# Tuning an antibody against a NIPSNAP family protein

The target is a NIPSNAP family containing protein from Pseudomonadota.

Target sequence: MIYELRTYRAVPGRLPDVTARLRERILPIWARLGIRQSGFWTTLIGESDAHLIFMLAWDSLAEREVKWQAFLDDPEWHQVRIDTESNGPIIANITNELLVPTDFSALK

Starting antibody Fv, numbered sequentially along each chain: VH: QITLKESGPTLVKPTQTLTLTCTVSGFSLTDYDVHWIRQPPGKALEWLGVIYNAGLKYYNAAFMSRLTITKDNSKNQVVLTMNNMDPVDTATYYCARFLDGTAFFGYWGQGTLVTVSS VL: DIQMTQSPSSLSASVGDRVTITCKASQDIIYFLAWYQQKPGKAPKLLIYDADDRETGVPDRFSGSGYGTDFTFTISSLQPEDIATYFCQQGMGTTPTFGQGTKLEIK

Structure prediction before any mutation:
Amino acid sequence: MIYELRTYRAVPGRLPDVTARLRERILPIWARLGIRQSGFWTTLIGESDAHLIFMLAWDSLAEREVKWQAFLDDPEWHQVRIDTESNGPIIANITNELLVPTDFSALK
Amino acid sequence: QITLKESGPTLVKPTQTLTLTCTVSGFSLTDYDVHWIRQPPGKALEWLGVIYNAGLKYYNAAFMSRLTITKDNSKNQVVLTMNNMDPVDTATYYCARFLDGTAFFGYWGQGTLVTVSS
Amino acid sequence: DIQMTQSPSSLSASVGDRVTITCKASQDIIYFLAWYQQKPGKAPKLLIYDADDRETGVPDRFSGSGYGTDFTFTISSLQPEDIATYFCQQGMGTTPTFGQGTKLEIK
Repeated sequence: MIYELRTYRAVPGRLPDVTARLRERILPIWARLGIRQSGFWTTLIGESDAHLIFMLAWDSLAEREVKWQAFLDDPEWHQVRIDTESNGPIIANITNELLVPTDFSALK
Repeated sequence: QITLKESGPTLVKPTQTLTLTCTVSGFSLTDYDVHWIRQPPGKALEWLGVIYNAGLKYYNAAFMSRLTITKDNSKNQVVLTMNNMDPVDTATYYCARFLDGTAFFGYWGQGTLVTVSS
Repeated sequence: DIQMTQSPSSLSASVGDRVTITCKASQDIIYFLAWYQQKPGKAPKLLIYDADDRETGVPDRFSGSGYGTDFTFTISSLQPEDIATYFCQQGMGTTPTFGQGTKLEIK
């Protein structure tokens, strides 16, 4: 398994909008496309209280290439973005890391 | 018990289209991806492509111009279509599934030999 | 595509011998490497995955090791039923690729 750690840094005051969009609109799209998630977190103690951190799971980079591009091109996702950003953007910055489990990882 | 079984013609003439069916049992096609792999006699295995659980597809670039993979989830069937067959396409064709949590084939069909000749 | 180069292409050994087969990847594949056994007329059987993990029901005389580009498959004490072709597969790249195989025979 390959894991992708993504950090969404919300526009100030907009983290509830980011989490609501994921829960209500994006997770159903990912389920339809077969995109697997391994968890979602917000920061308890750390650099910022405006982050949403989550992990995607991929069998291979080929799976990610196909499925993530299908999500980016998805007409329902485009409409969701229009609907939820009608009063301006809600995410300021996105970073990601593609991760390989160590052989001693409990999650592999 | 997880099983995969290939079925279809064993003899095809050059330029014809090959159609093979993989019938699966013991798992749902909505939960698992199915791959096609072939082995020319005495040669290495060649990966052909995959149909993902949600129906998206990815093909080996060497074959993508003449390869189509489709499925019917309710019939537990995955179908390989390969156009413009040539004698070099003579091989044993397998459908296969990953071992859970890996990118490696833990489950294979018995294979079907397809001979392409005049 | 990531090329897998196997060595040797054929090998003859006696029952009880230690047998070693190697695979080299054309680029870093970390530990995403499997070993298969294939007997004539049969589908491949997965023996080792993720470089060193044995599949369920595989005898412990079969083992794997390696990281990065260089991988080794070992049979610690060759048995008569181990006559087969053995090959590796990388699981890192966008297209799975396989070694050309090593045909193992008993002297």

Every structure and binding effect here is a model's prediction, plausible but unmeasured.

## Trial 1

Q: What does heavy Tyr58Leu/Leu99Glu do to the starting design?

A: Predicted affinity is lower. In CDR-H2, Tyr58 rests against target Ala62 and Val66, while Leu99 in CDR-H3 has no steady partner. The variant cannot be placed reliably, and neither change can be blamed alone.

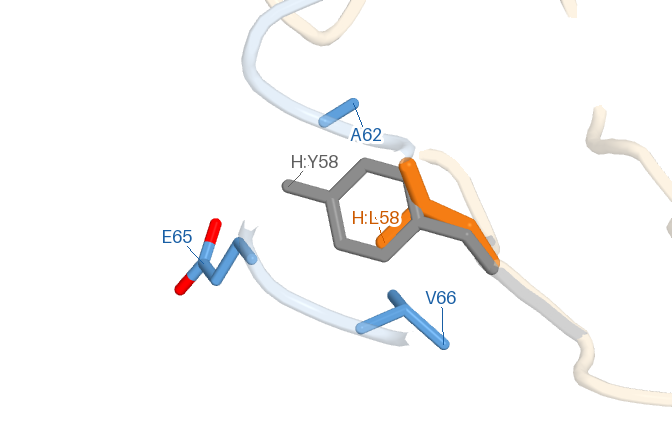
Heavy Tyr58Leu overlaid on the earlier pose near target Ala62, Glu65 and Val66, with the old side chain gray, the new orange and the target blue. Throughout, dashed lines are the polar contacts of just the one model drawn; the description keeps to bonds found in a majority of the models.

## Trial 2

Q: How does heavy Leu56Tyr fare in CDR-H2?

A: It is predicted to diminish binding. Leucine lies against the target's helical Val66, Lys67 and Ala70. Tyrosine may fit that surface less well, though its pose is uncertain.

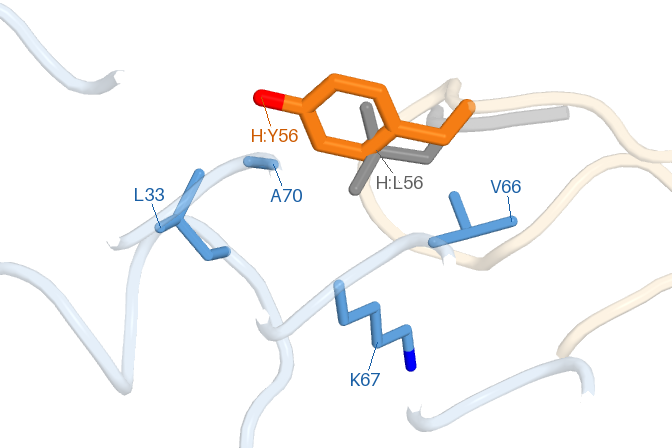
Heavy Leu56Tyr near target Val66, Lys67 and Ala70.

## Trial 3

Q: What about heavy Tyr58Phe?

A: Predicted binding is essentially unchanged. Phenylalanine keeps the contacts with target Ala62 and Val66, suggesting that the hydroxyl adds little. The working design retains tyrosine.

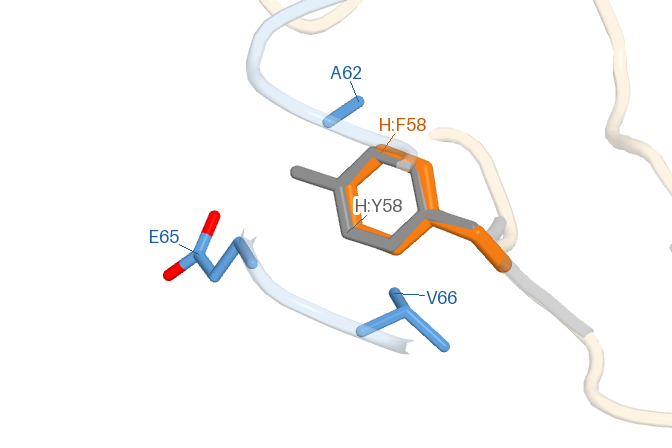
Heavy Tyr58Phe beside target Ala62, Glu65 and Val66.

## Trial 4

Q: What follows from light Thr94Tyr in CDR-L3?

A: The variant is less likely to bind, by the model. Threonine touches target Ala62. A large ring may crowd this spot, but no dependable pose shows it.

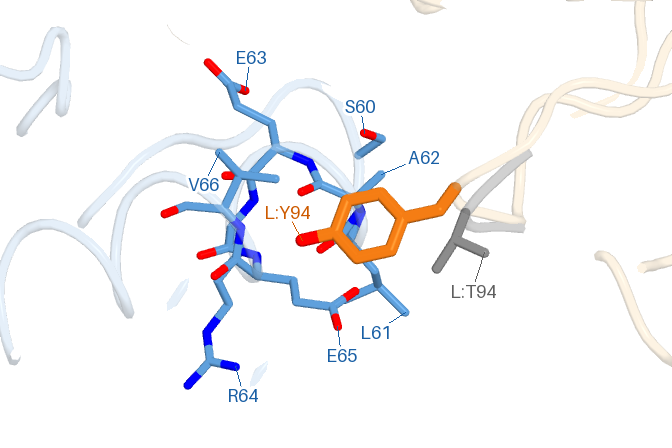
Light Thr94Tyr overlaid on the earlier pose near target Leu61, Ala62 and Glu65.

## Trial 5

Q: Heavy Asp33Leu removes a charge from CDR-H1. What happens?

A: Predicted binding is reduced. Aspartate sits near the like charges of target Asp59 and Glu63, so removing it might seem helpful. The variant has no settled pose, and the contacts leave the loss unexplained.

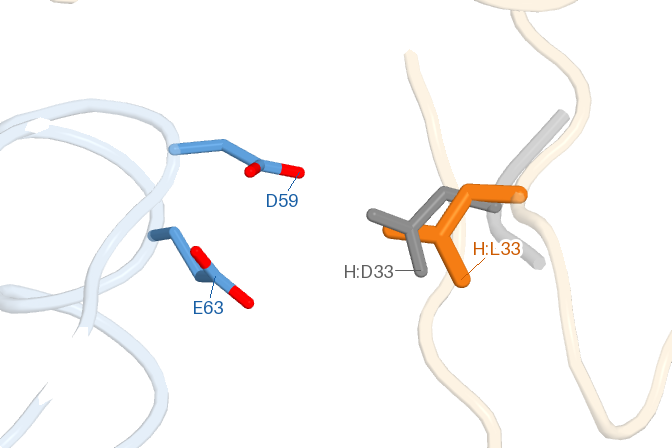
Heavy Asp33Leu overlaid on the earlier pose near target Asp59 and Glu63.

## Trial 6

Q: What does heavy Tyr52Pro do in CDR-H2?

A: It is predicted to be deleterious. Tyrosine lies across target Glu63, Val66 and Lys67 and hydrogen-bonds to the Glu63 backbone. Proline, whose placement is unclear, probably cannot replace either role.

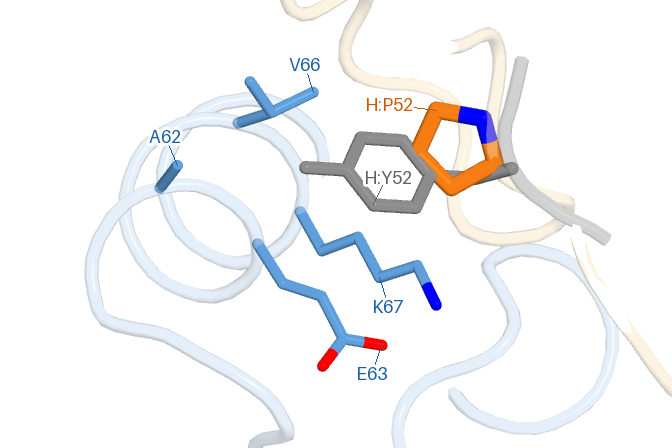
Heavy Tyr52Pro overlaid on the earlier pose near target Glu63, Val66 and Lys67.

## Trial 7

Q: How does heavy Leu56Val compare?

A: Predicted affinity is lower, and no convincing pose emerges. Shorter valine may not span target Val66, Lys67 and Ala70. Together with tyrosine's result, this suggests that leucine's size and shape suit the patch.

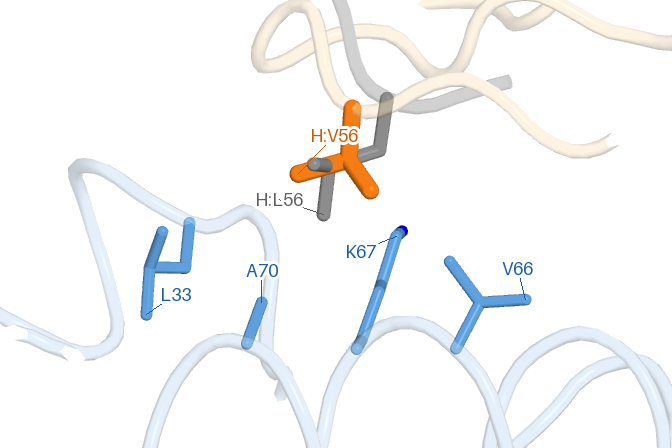
Heavy Leu56Val near target Val66, Lys67 and Ala70.

## Trial 8

Q: What happens with heavy Tyr58Lys?

A: It is predicted to boost binding and enters the working design. Lysine still touches target Ala62 and Val66, while its amine adds a salt bridge to Glu65, the likely source of the gain.

Elsewhere, heavy Gly101 gains a backbone hydrogen bond with target Met1, and light Phe32 meets target Ile2. Heavy Tyr52 loses its hydrogen bond.

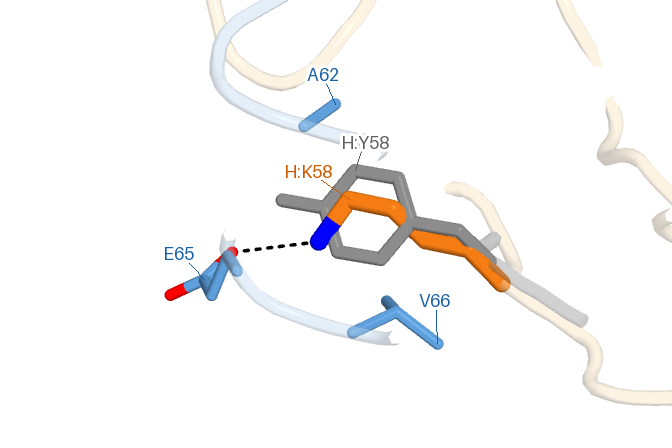
Heavy Tyr58Lys beside target Ala62, Glu65 and Val66.

## Trial 9

Q: How does the working design respond to heavy Tyr52Val?

A: Predicted binding is greatly reduced, and the pose becomes uncertain. Even without its hydrogen bond, tyrosine covers target Glu63, Val66 and Lys67, so the ring's packing seems important in itself.

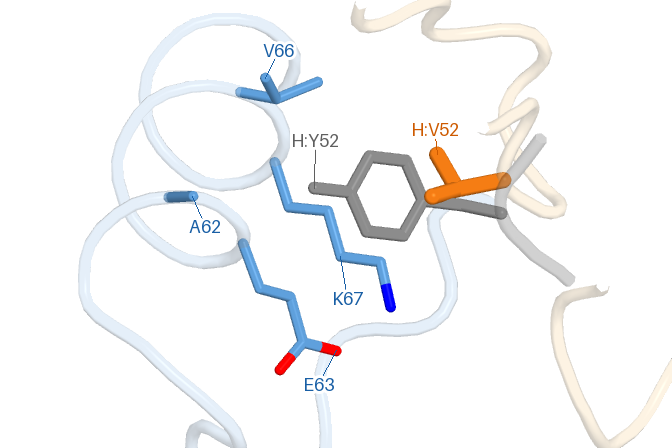
Heavy Tyr52Val overlaid on the earlier pose near target Glu63, Val66 and Lys67.

## Trial 10

Q: What about heavy Ala54Lys in CDR-H2?

A: Predicted affinity is far lower. Alanine's methyl group meets target Leu33. A long, charged side chain probably suits this nonpolar contact poorly, although the model cannot position the variant with confidence.

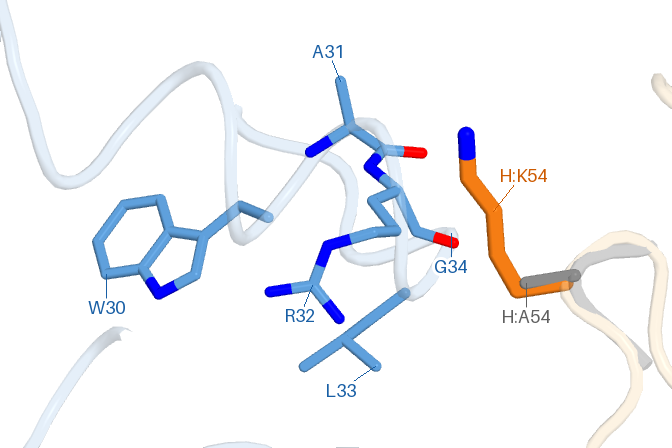
Heavy Ala54Lys overlaid on the earlier pose near target Arg32, Leu33 and Gly34.

## Trial 11

Q: What does heavy Asn53His/Thr102Asp do across CDR-H2 and CDR-H3?

A: The pair is predicted to diminish binding. Position 53 trades a hydrogen bond to target Lys67 for contact with target Gly34. Position 102 only grazes target Asp59, before and after. Either the lost bond or the added negative charge could be responsible.

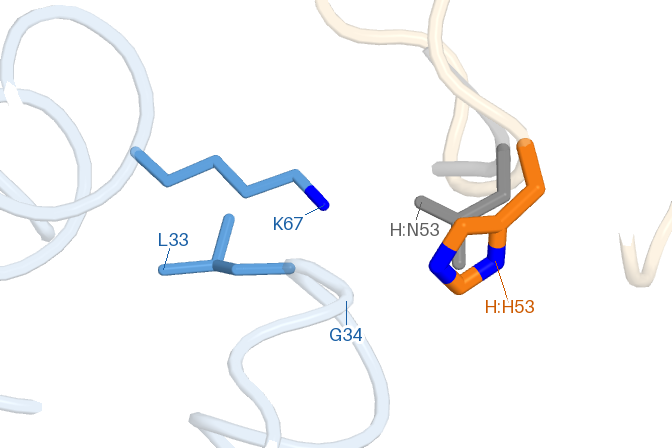
Heavy Asn53His near target Leu33, Gly34 and Lys67.

## Trial 12

Q: How does light Tyr31Leu fare in CDR-L1?

A: It is predicted to be neutral and is not kept. Tyrosine touches target Val100 and hydrogen-bonds to the Pro101 backbone, whereas leucine leans on target Pro101 and Lys108.

Heavy Gly101 loses its bond to target Met1, but light Phe32 reaches target Met1 and Pro101, and light Asp52 forms a salt bridge with target Lys108. Gains and losses may cancel.

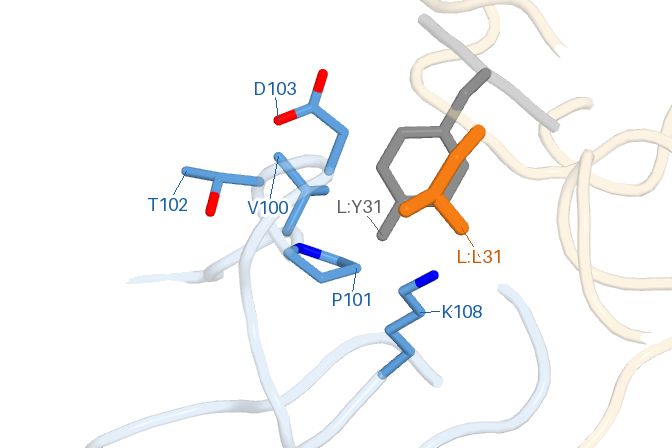
Light Tyr31Leu near target Val100, Pro101 and Lys108.

## Trial 13

Q: What comes of heavy Tyr52Trp/light Phe32Ile?

A: By the model, this variant is far less likely to bind. It alters two aromatic contacts: heavy Tyr52 on the target helix, and light Phe32 on target Ile2 and Val100. No reliable pose results, and the two effects cannot be separated.

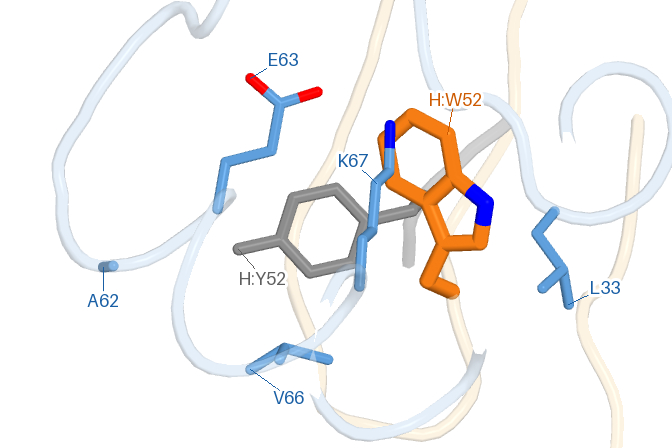
Heavy Tyr52Trp near target Glu63, Val66 and Lys67.

## Trial 14

Q: What does light Tyr31Phe do?

A: Predicted affinity is lower. The ring moves from target Val100 to Pro101 and loses the backbone hydrogen bond. Leucine also lacks that bond, but brings additional contacts that may compensate.

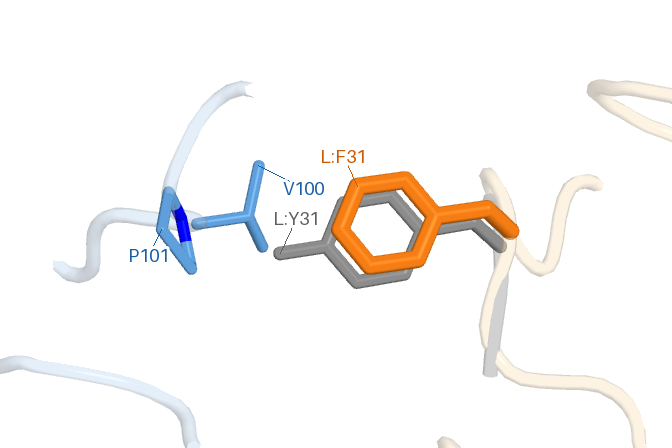
Light Tyr31Phe beside target Val100 and Pro101.

## Trial 15

Q: What happens with light Pro96Trp in CDR-L3?

A: Predicted binding is improved, and the change is kept. Proline has no steady target contact, whereas tryptophan reaches target Ala62. Light Thr94 now meets target Leu61 and Glu65, and heavy Tyr52 regains its bond to the target Glu63 backbone. The large ring may fill a gap and settle both chains against the helix.

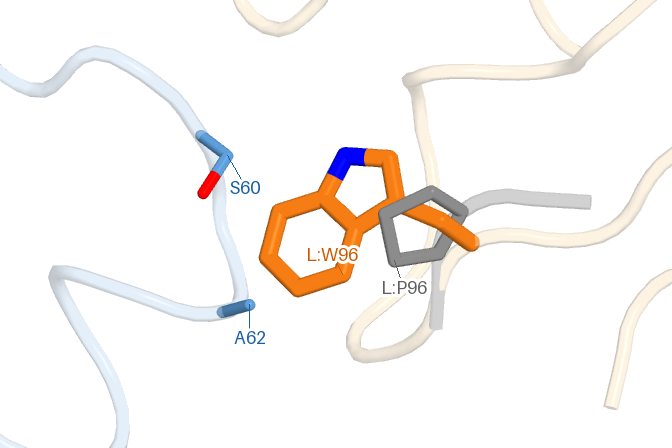
Light Pro96Trp near target Ser60 and Ala62.

## Trial 16

Q: How does heavy Phe98Leu/Gly101Arg fare in CDR-H3?

A: Predicted affinity is higher, so both join the working design. Leu98 only brushes target Asp59, where phenylalanine made fuller contact. Arg101 exchanges glycine's backbone bond to target Met1 for packing against it and a hydrogen bond to target Tyr3. Arginine's reach may help, but neither change is tested alone.

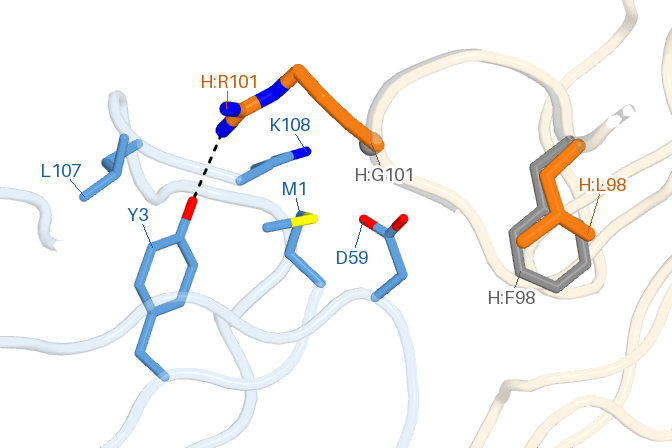
Heavy Phe98Leu/Gly101Arg near target Met1, Tyr3 and Asp59.

## Trial 17

Q: What about light Thr94Ala?

A: It is predicted to be strongly deleterious. Threonine nestles against target Leu61 and Glu65, while alanine merely skims target Ala62 and Glu65. Since tyrosine also fares poorly here, an intermediate size seems to fit.

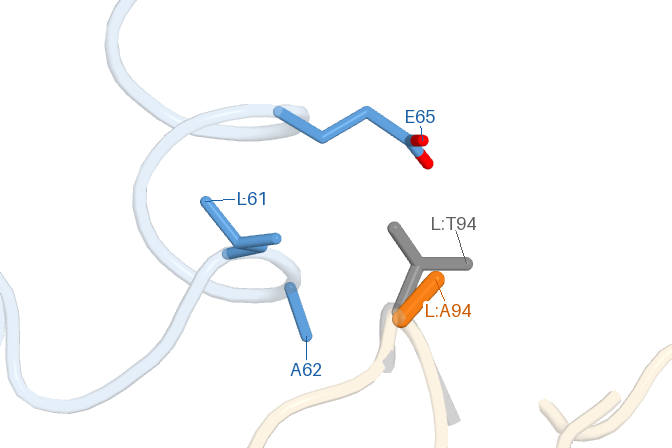
Light Thr94Ala near target Leu61, Ala62 and Glu65.

## Trial 18

Q: What does heavy Leu98Lys do?

A: Predicted binding is reduced, although a glancing contact with target Asp59 becomes a salt bridge. The contacts do not explain this; stripping water from lysine may cost more than the pairing returns.

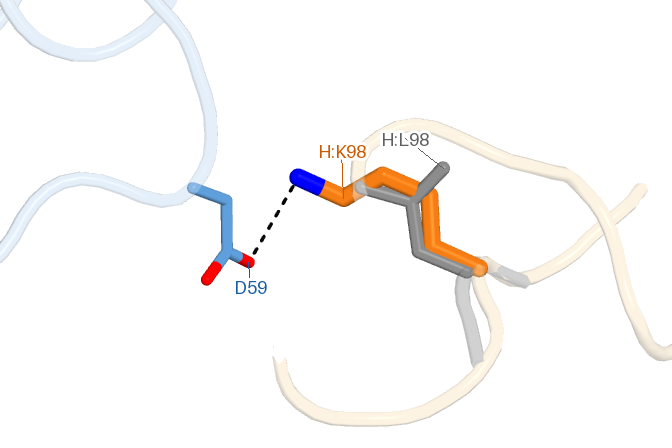
Heavy Leu98Lys beside target Asp59.

## The resulting design

The best design carries heavy Tyr58Lys/Phe98Leu/Gly101Arg and light Pro96Trp. Its predicted affinity is far higher than the start's, with moderate confidence in the modelled interface.

Final sequence: VH: QITLKESGPTLVKPTQTLTLTCTVSGFSLTDYDVHWIRQPPGKALEWLGVIYNAGLKKYNAAFMSRLTITKDNSKNQVVLTMNNMDPVDTATYYCARLLDRTAFFGYWGQGTLVTVSS VL: DIQMTQSPSSLSASVGDRVTITCKASQDIIYFLAWYQQKPGKAPKLLIYDADDRETGVPDRFSGSGYGTDFTFTISSLQPEDIATYFCQQGMGTTWTFGQGTKLEIK

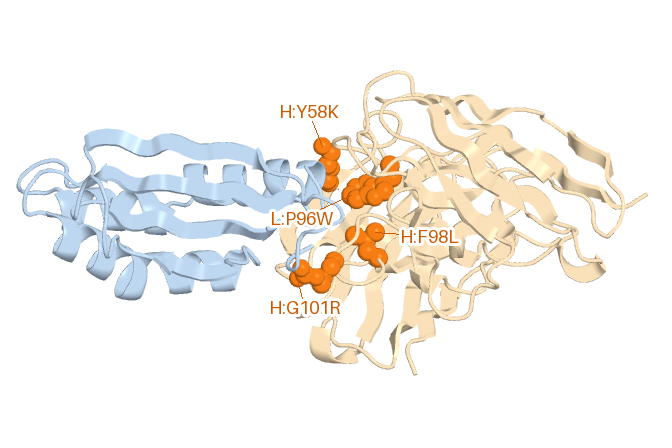
The final complex, with the target pale blue, the binder pale orange and side chains that differ from the start as orange spheres.

## What this target wants

The predictions favor close packing along the target helix from Leu61 to Ala70. On the heavy chain, that means tyrosine at 52, leucine at 56 and a lysine at 58 that reaches target Glu65. On the light chain, it means medium-sized threonine at 94 and bulky tryptophan at 96. Nearby, small heavy Ala54 suits target Leu33, and heavy Asn53 hydrogen-bonds to target Lys67.

A second patch spans the target's N-terminus, Val100 and Pro101. It takes nonpolar light Ile30 and Phe32, tyrosine or leucine at light 31, and long, polar heavy Arg101, though of these only position 31 is tested alone.

The predictions argue against shrinking heavy 52, resizing heavy 56 or light 94, and placing lysine at heavy 54 or phenylalanine at light 31. Nearby charges alone are a poor guide: heavy Asp33Leu and Leu98Lys both look sensible beside target Asp59, yet both reduce predicted binding.